The target is the rRNA maturation RNase YbeY from the Patescibacteria group.

Target sequence: MAQINIPIFVESRYKVNRKKIKNAVEEVLVSQGVNSPSEVSIAIVGDRKMRSLSKKYKGEDKTRNVLSFSQTEGESIDNPEQILRLGDIVISYPVVIKEAARDEVLVDDKVNELVQHGLFHLLGVHHE

Starting antibody Fv, each chain numbered sequentially: VH: EVQLVESGGGLIQPGGSLRLSCVVSGFTIRFFRMSWIRQAPGKGLEWVSVITYSGKTNYADSVKGRFTISRDSSQNTLYLQMNSLRAEDTAVYYCAREYPDDAAWGQGTLVTVSS VL: DIQMTQSPSPLSASVGDRVTITCQASQDVSDYLNWYQQKPGKAPKLLIHDATDLQAGVPSRFSGSGSGTDFTFTISSLQPEDIATYYCQQTFSKNYTFGGGTKVEIK

Co-folded model of the target and the binder:
């Protein structure tokens, strides 16, 4: 697997397992044959921030579990030094808590599920 | 192209067992929440069972203890083992990917439980 | 279990009519509410997830609204290809309860 940069931002009071998140990202990239040096950023936020982003970029004033923001910079393969920037995955921690309870799974498992789901969207893998 | 193909349905007597299979293509089953949903003839949709991303399973009360959902990631296949079948289990059984902002369904396989 | 009550059922309308289907949950399900379309002899198709979010490729004449216990599904101008049974589904609890369905027919 080529070098993968996974910056993780967590709003101050939320607790996540950063190593599990990085492993979850790597699992998807390996499964999808991503061989280029890559970057994907992950932000764990509250409902206020998520609602703001959903309104700004989707036009919907509501919270949601995950948003993905695709980047097109990595589409140029003529520059081999360029890191493939997949984009940003934003996850609402309060929604994670609610959905983990609903599904009767650990909070860290739900976080990893949503990270992997968001990453499939960034890679353009259709769920259809 | 995402495809889900169910098989294993048929006519069975009450008390019998069947194993349904759902072979998927166009996605890797390991990464997705997968469900069985059934529809009795002329009736509405009834959720039956789910296996989550992490492998946690859940069942409708009407099938608990008789049905078992499972998956085989190496064969990209979802299963429903149905034991102690009853007449009220007669339905078309659908395999579905029910991930939060996306769903894909198979065409279903008919299970008929009749004496 | 959370009970989902749909109305009307059945529903007859003319091409071009605005069609409204309601779904009432027996308890608060937030916005965890999906709408499915099932045409005769076909598998159900998800149209709307999380109460209001239209699936990709679904025509804009379909819409959903509501939160909590009261939800509305609307077809702004009924087309012949919209003949189907429509189901709401809550995903708030671990038992994903469907409504009883609303069969939409052309007069």
């Amino acid at each position: 697997m080529a070098q993968i940069n996974i910056p993780i931002f967590v709003e101050s009071r939320y607790k996540v397992n950063r190593k599990k998140i990085k492993n979850a990202v790597e699992e998807v990239l390996v499964s999808q044959g991503v061989n280029s040096p890559s970057e994907v950023s992950i932000a764990i936020v509250g409902d206020r921030k998520m609602r703001s982003l959903s309104k700004k970029y989707k036009g919907e004033d509501k919270t949601r579990n995950v948003l993905s923001f695709s980047q097109t910079e990595g589409e140029s393969i003529d520059n081999p030094e360029q890191i493939l920037r997949l984009g940003d995955i934003v996850i609402s921690y309060p929604v994670v808590i609610k959905e983990a309870a609903r599904d009767e799974v650990l909070v860290d498992d739900k976080v990893n599920e949503l990270v992997q789901h968001g990453l499939f969207h960034l890679l353009g893998v259709h769920h259809e | 192209e995402v495809q889900l193909v169910e098989s294993g349905g048929g006519l069975i007597q009450p008390g019998g067992s069947l194993r349904l299979s759902c072979v998927v293509s166009g996605f890797t089953i390991r990464f997705f929440r997968m469900s069985w949903i059934r529809q009795a003839p002329g009736k509405g949709l009834e959720w039956v069972s789910v296996i989550t991303y992490s492998g946690k399973t859940n069942y409708a009360d009407s099938v608990k203890g008789r049905f078992t959902i499972s998956r085989d990631s190496s064969q990209n296949t979802l299963y429903l083992q149905m034991n102690s079948l009853r007449a009220e289990d007669t339905a078309v059984y659908y395999c579905a990917r029910e991930y939060p902002d996306d769903a894909a369904w198979g065409q279903g396989t008919l299970v008929t439980v009749s004496s | 279990d959370i009970q989902m009550t749909q109305s009307p059922s059945p529903l007859s309308a003319s091409v071009g009519d605005r069609v409204t289907i309601t779904c009432q949950a027996s308890q608060d399900v937030s916005d965890y509410l999906n709408w499915y379309q099932q045409k005769p002899g076909k598998a159900p198709k998800l149209l709307i997830h999380d109460a209001t979010d239209l699936q990709a490729g679904v025509p804009s004449r379909f819409s959903g609204s509501g939160s909590g216990t009261d939800f509305t599904f609307t077809i702004s101008s009924l087309q012949p290809e919209d003949i189907a049974t429509y189901y709401c589904q809550q995903t708030f609890s671990k038992n994903y309860t469907f409504g009883g369905g609303t069969k939409v027919e052309i007069k």

All structures here are computed, and the effect of each edit is inferred from those predictions rather than measured.

## Design 1

Heavy Y53, in CDR-H2, packs against target E113 and Q116 and hydrogen-bonds to Q116. Heavy D102, in CDR-H3, has no steady contact. Does heavy Y53R/D102L undermine the starting design's predicted binding?

Prediction: No, it keeps pace, and neither edit is kept. Arginine retains the E113 contact and Q116 bond and adds a bond to the target D109 backbone. Leucine meets target H117, and its backbone bonds to H127. Arginine's long, polar side chain plausibly substitutes for tyrosine.

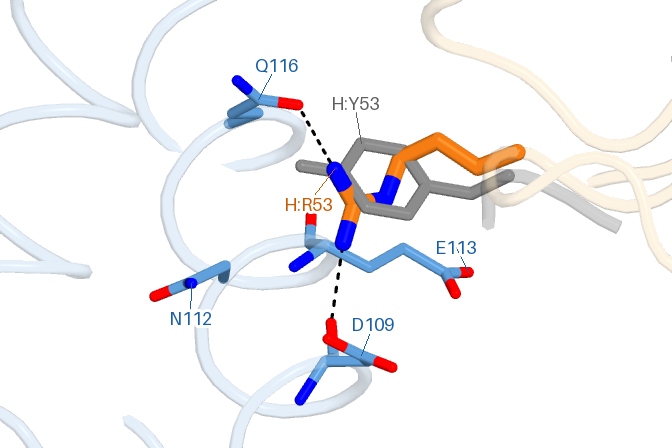
Heavy Y53R near target D109, E113 and Q116, with the old side chain gray, the new one orange and target residues blue. These views use one predicted model apiece and draw its polar contacts as dashes; the discussion ignores those that don't recur across predictions.

## Design 2

Heavy S54, in CDR-H2, only grazes target V105 and D109, while light S30, in CDR-L1, brushes target K98. Is heavy S54V with light S30D expected to strengthen, weaken or preserve binding?

Prediction: Strengthen it, and this becomes the working design. Valine packs against V105 and D109, and aspartate forms a salt bridge with K98. Nonpolar carbon beside a valine and negative charge beside a lysine could both help.

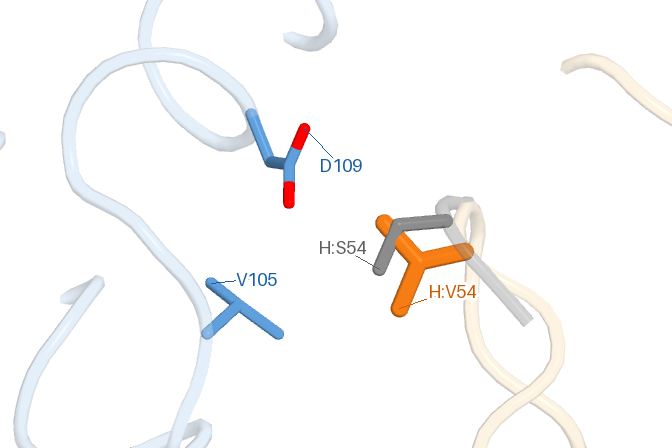
Heavy S54V beside target V105 and D109.

## Design 3

Heavy D101, in CDR-H3, hydrogen-bonds to target H117 and H121. Light T91, in CDR-L3, bonds through its backbone to target R102. Does heavy D101G with light T91N compromise predicted binding?

Prediction: No, it matches the working design, which stays unchanged. Asparagine keeps the backbone bond, which needs no particular side chain. Glycine loses both histidine bonds, suggesting they are dispensable or their loss is offset.

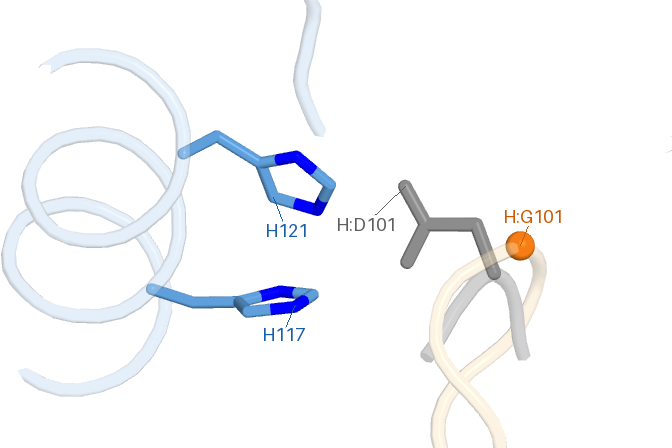
Heavy D101G beside target H117 and H121.

## Design 4

Heavy T52 and N58, both in CDR-H2, have no steady target contact. Is heavy T52N/N58R bad news for predicted binding?

Prediction: No, it is good news, and both edits join the working design. Asparagine just brushes target D103 and V105. Arginine bonds to the D103 backbone and packs against target E104, forming a salt bridge. Its reach toward this acidic loop is the likelier explanation, though neither edit is tested alone.

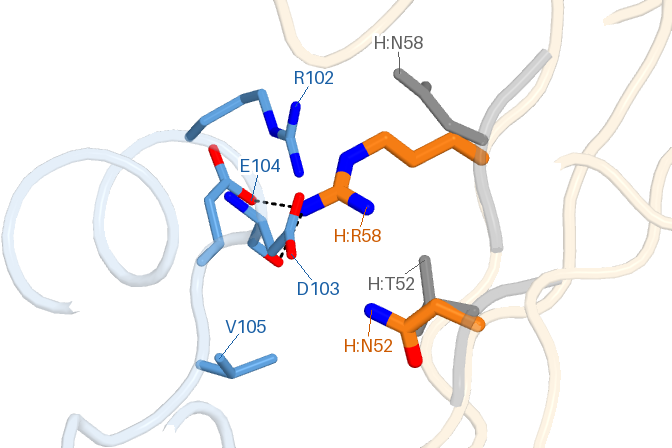
Heavy T52N/N58R near target D103, E104 and V105.

## Design 5

Light Y32, in CDR-L1, lies against target K98 and E99 and hydrogen-bonds to E99. Light T52, in CDR-L2, bonds to target E60 and K62. Does light Y32V/T52D undermine what the working design does well?

Prediction: Yes, modelled binding weakens, and the pair is dropped. Valine loses steady contact, probably being too short to reach the helix. Aspartate forms a salt bridge with K62 but gives up the E60 bond. Heavy R58 also trades its E104 salt bridge for a bond to the target R102 backbone, so the cause may be shared.

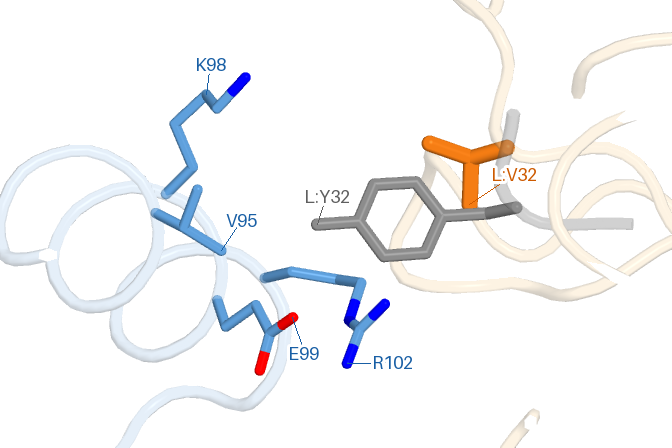
Light Y32V facing target K98 and E99.

## Design 6

Heavy Y53 now hydrogen-bonds to target D103 and packs against D103, V105 and E113. Light D50, in CDR-L2, makes a backbone bond to target K62. What is the best estimate for heavy Y53F with light D50E: stronger, weaker or preserved binding?

Prediction: Weaker, so neither is kept. Phenylalanine rests against target D109 and E113 without the D103 bond. Glutamate keeps the K62 bond and adds a salt bridge to target R64, while heavy R58 loses its bridge to E104. A ring without a hydroxyl may suit these acidic surroundings poorly, though the edits are not separated.

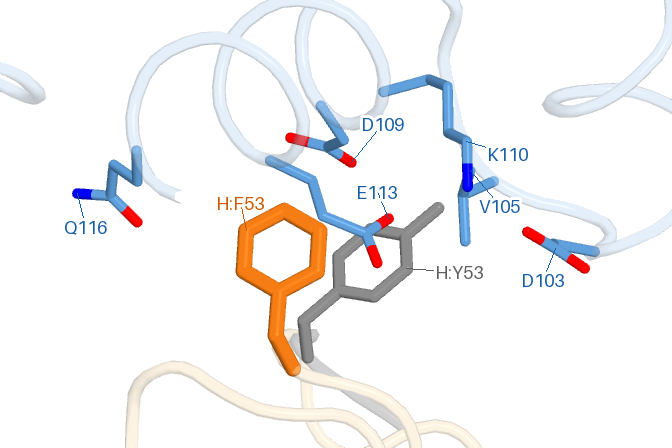
Heavy Y53F among target D103, V105, D109 and E113.

## Design 7

Heavy K56, in CDR-H2, meets target E104 through packing, a salt bridge and a bond to its backbone. Light Y96, in CDR-L3, skims target R102. Does heavy K56R with light Y96V compromise computed binding?

Prediction: No, it matches the working design and is not adopted. Arginine keeps the packing and backbone bond but not the salt bridge, and valine has no steady contact. Elsewhere, heavy D102 bonds to target H121 and light K94 packs against E104. Small gains and losses may cancel.

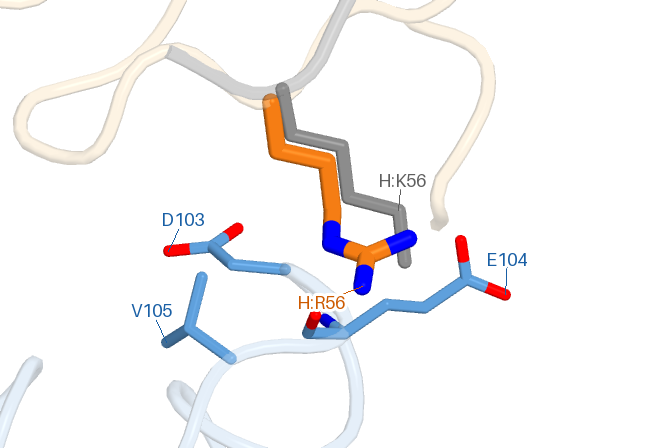
Heavy K56R beside target E104.

## Design 8

Heavy V54 sits against target V105 and D109. Heavy Y99, in CDR-H3, packs against target E113 and H117 and hydrogen-bonds to E113. Is heavy V54S/Y99K bad news for modelled binding?

Prediction: Yes, very bad news, and both are discarded. Serine hardly reaches its neighbours, and lysine keeps only the H117 contact, forming no salt bridge with E113. The heavy R58 bridge to E104 and the light D50 bond to K62 also disappear. Lost packing, perhaps with a poorly accommodated charge, may unsettle the wider interface.

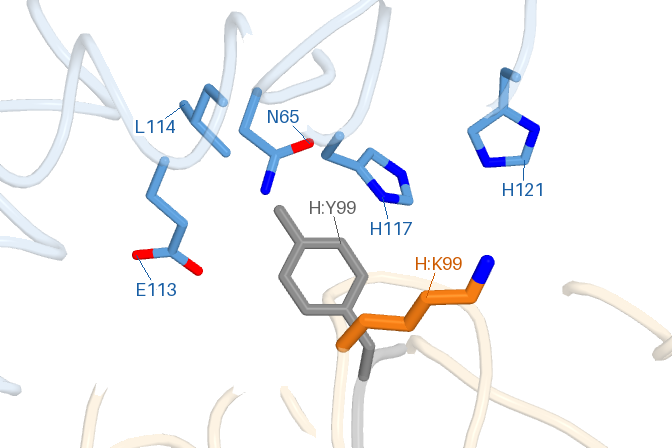
Heavy Y99K near target E113 and H117.

## Design 9

Heavy Y99 contacts target E113 and H117, and heavy D102 now hydrogen-bonds to target H127. Does heavy Y99Q/D102W undermine the working design's predicted hold?

Prediction: Yes, it does, and the pair is dropped. Glutamine keeps the E113 bond and H117 packing, but tryptophan finds no steady partner. Heavy Y53 and light K94 gain contacts, while heavy D101 loses its bond to target H117, and light D31 and D50 lose their links to target K62. The bulky tryptophan may shift the fit, although glutamine could contribute.

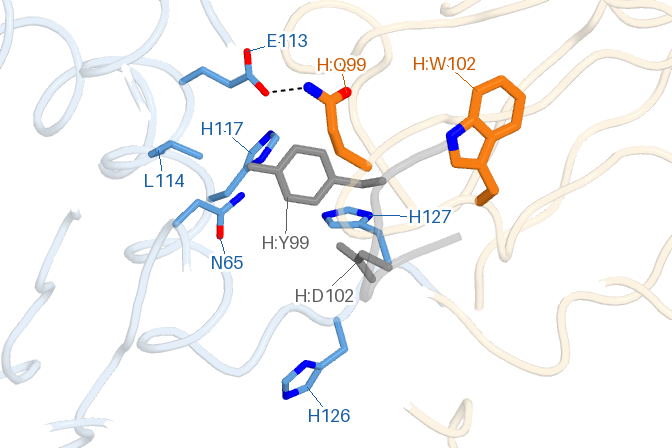
Heavy Y99Q/D102W near target E113, H117 and H127.

## Design 10

Heavy V54 packs against target V105 and D109. Is heavy V54A alone expected to strengthen, weaken or preserve binding?

Prediction: Preserve it, and valine stays. Alanine still packs against V105, though the D109 contact goes, as does the heavy K56 bond to the target E104 backbone. A methyl group against V105 appears sufficient.

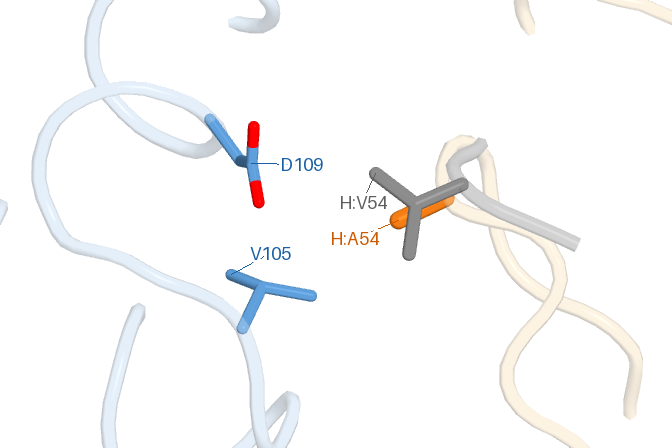
Heavy V54A beside target V105 and D109.

## Design 11

Heavy D101 hydrogen-bonds to target H117, and light T52 to target E60 and K62. Does heavy D101N with light T52A compromise predicted binding?

Prediction: Yes, it does, and neither is kept. Both new residues lack steady contacts. Since design 3 tolerates glycine at heavy 101, suspicion falls on losing the light T52 hydroxyl, which can both donate and accept hydrogen bonds. Design 5 fits that reading, but neither design isolates the position.

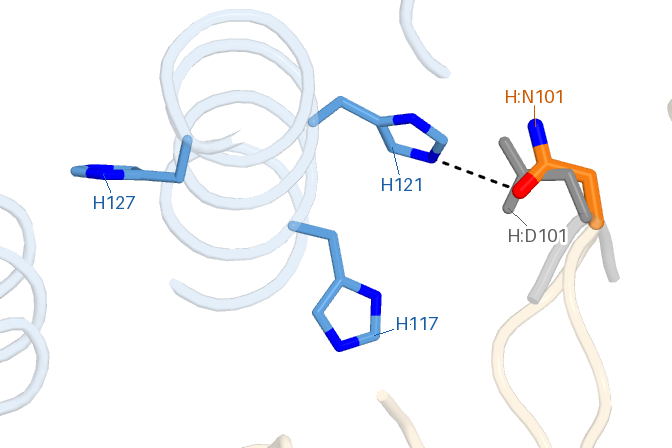
Heavy D101N near target H117 and H121.

## Design 12

Heavy Y99 lies against target E113 and H117, bonding to E113. Is heavy Y99N alone bad news for computed binding?

Prediction: No, it is neither good nor bad, and tyrosine stays. Asparagine keeps only the H117 contact, so neither the ring nor the E113 bond seems essential. Lysine keeps that same contact in design 8, so contacts at this position cannot explain that large drop.

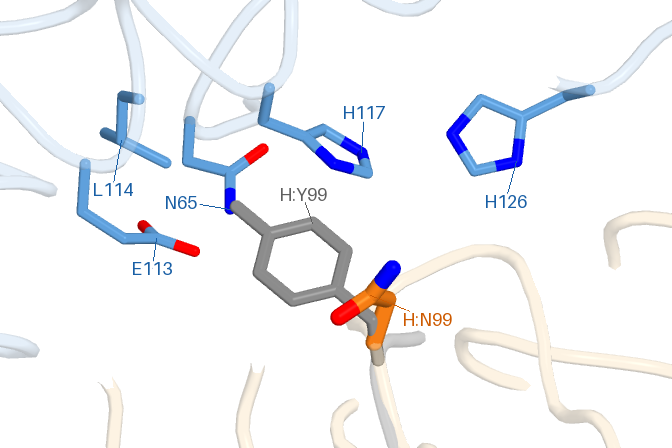
Heavy Y99N near target E113 and H117.

## Design 13

Heavy V54 rests on target V105 and D109. Does heavy V54S alone undermine the working design's predicted binding?

Prediction: Yes, it does, so valine remains. Serine only grazes V105. Because alanine is tolerated, the likely problem is a polar hydroxyl beside the target's valine rather than small size. The drop is smaller than in design 8, suggesting heavy Y99K adds to the damage there.

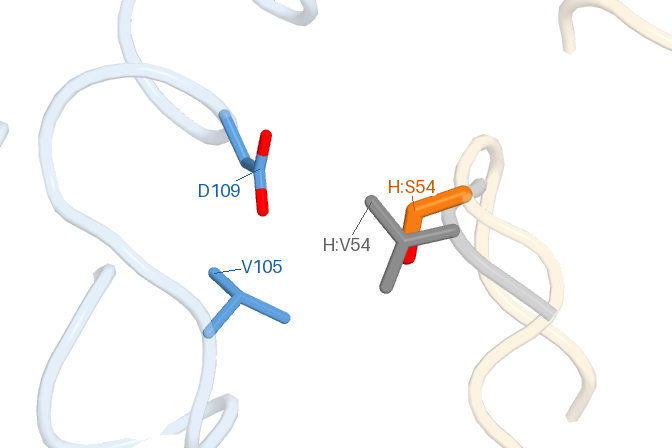
Heavy V54S beside target V105 and D109.

## Design 14

Heavy T28, in CDR-H1, lightly touches target S31 and Q32. By the best estimate, does heavy T28P strengthen, weaken or preserve binding?

Prediction: It strengthens it, and the edit is kept. Proline packs against target F120, joining heavy F31 and F32. Its nonpolar ring probably extends this hydrophobic cluster and may also stiffen the loop.

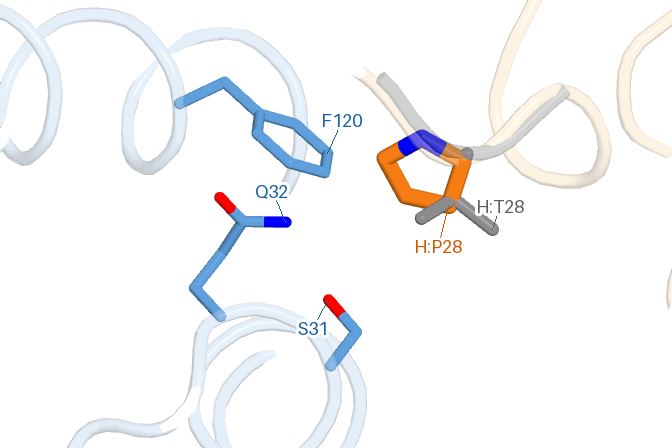
Heavy T28P near target S31, Q32 and F120.

## What the predictions favor

Design 14 is the best overall, with a confidently modelled interface and far better predicted binding than the start. It carries heavy T28P/T52N/S54V/N58R and light S30D.

Final sequence: VH: EVQLVESGGGLIQPGGSLRLSCVVSGFPIRFFRMSWIRQAPGKGLEWVSVINYVGKTRYADSVKGRFTISRDSSQNTLYLQMNSLRAEDTAVYYCAREYPDDAAWGQGTLVTVSS VL: DIQMTQSPSPLSASVGDRVTITCQASQDVDDYLNWYQQKPGKAPKLLIHDATDLQAGVPSRFSGSGSGTDFTFTISSLQPEDIATYYCQQTFSKNYTFGGGTKVEIK

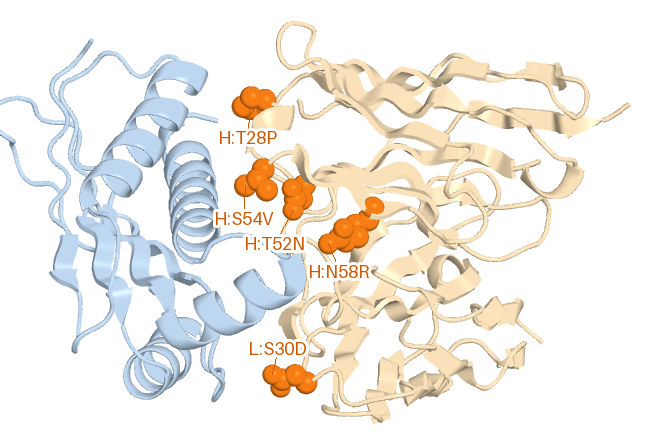
The final complex, with the target pale blue, the binder pale orange and side chains that differ from the start as orange spheres.

The clearest preference is for nonpolar contact at two spots: proline at heavy 28 against target F120, alongside the unedited heavy F31 and F32, and valine or alanine at heavy 54 against target V105.

Paired edits give less certain support to matching polar partners. These include light D30 at target K98, light Y32 at E99, light T52 at K62 and a hydrogen-bonding side chain at heavy 53. Target E104 draws the basic heavy K56 and light K94, and target K62 and R64 draw acidic light-chain residues. Heavy R58 arrives with an improvement, but its contacts do not persist in the final model. Heavy 99 tolerates asparagine, and heavy 101 appears to tolerate glycine.

The predictions argue against serine at heavy 54 and, more tentatively, lysine at heavy 99, tryptophan at heavy 102, shortening light Y32 and removing the hydroxyls of heavy Y53 or light T52. A new salt bridge is no guarantee of better predicted binding when established contacts are lost along the way.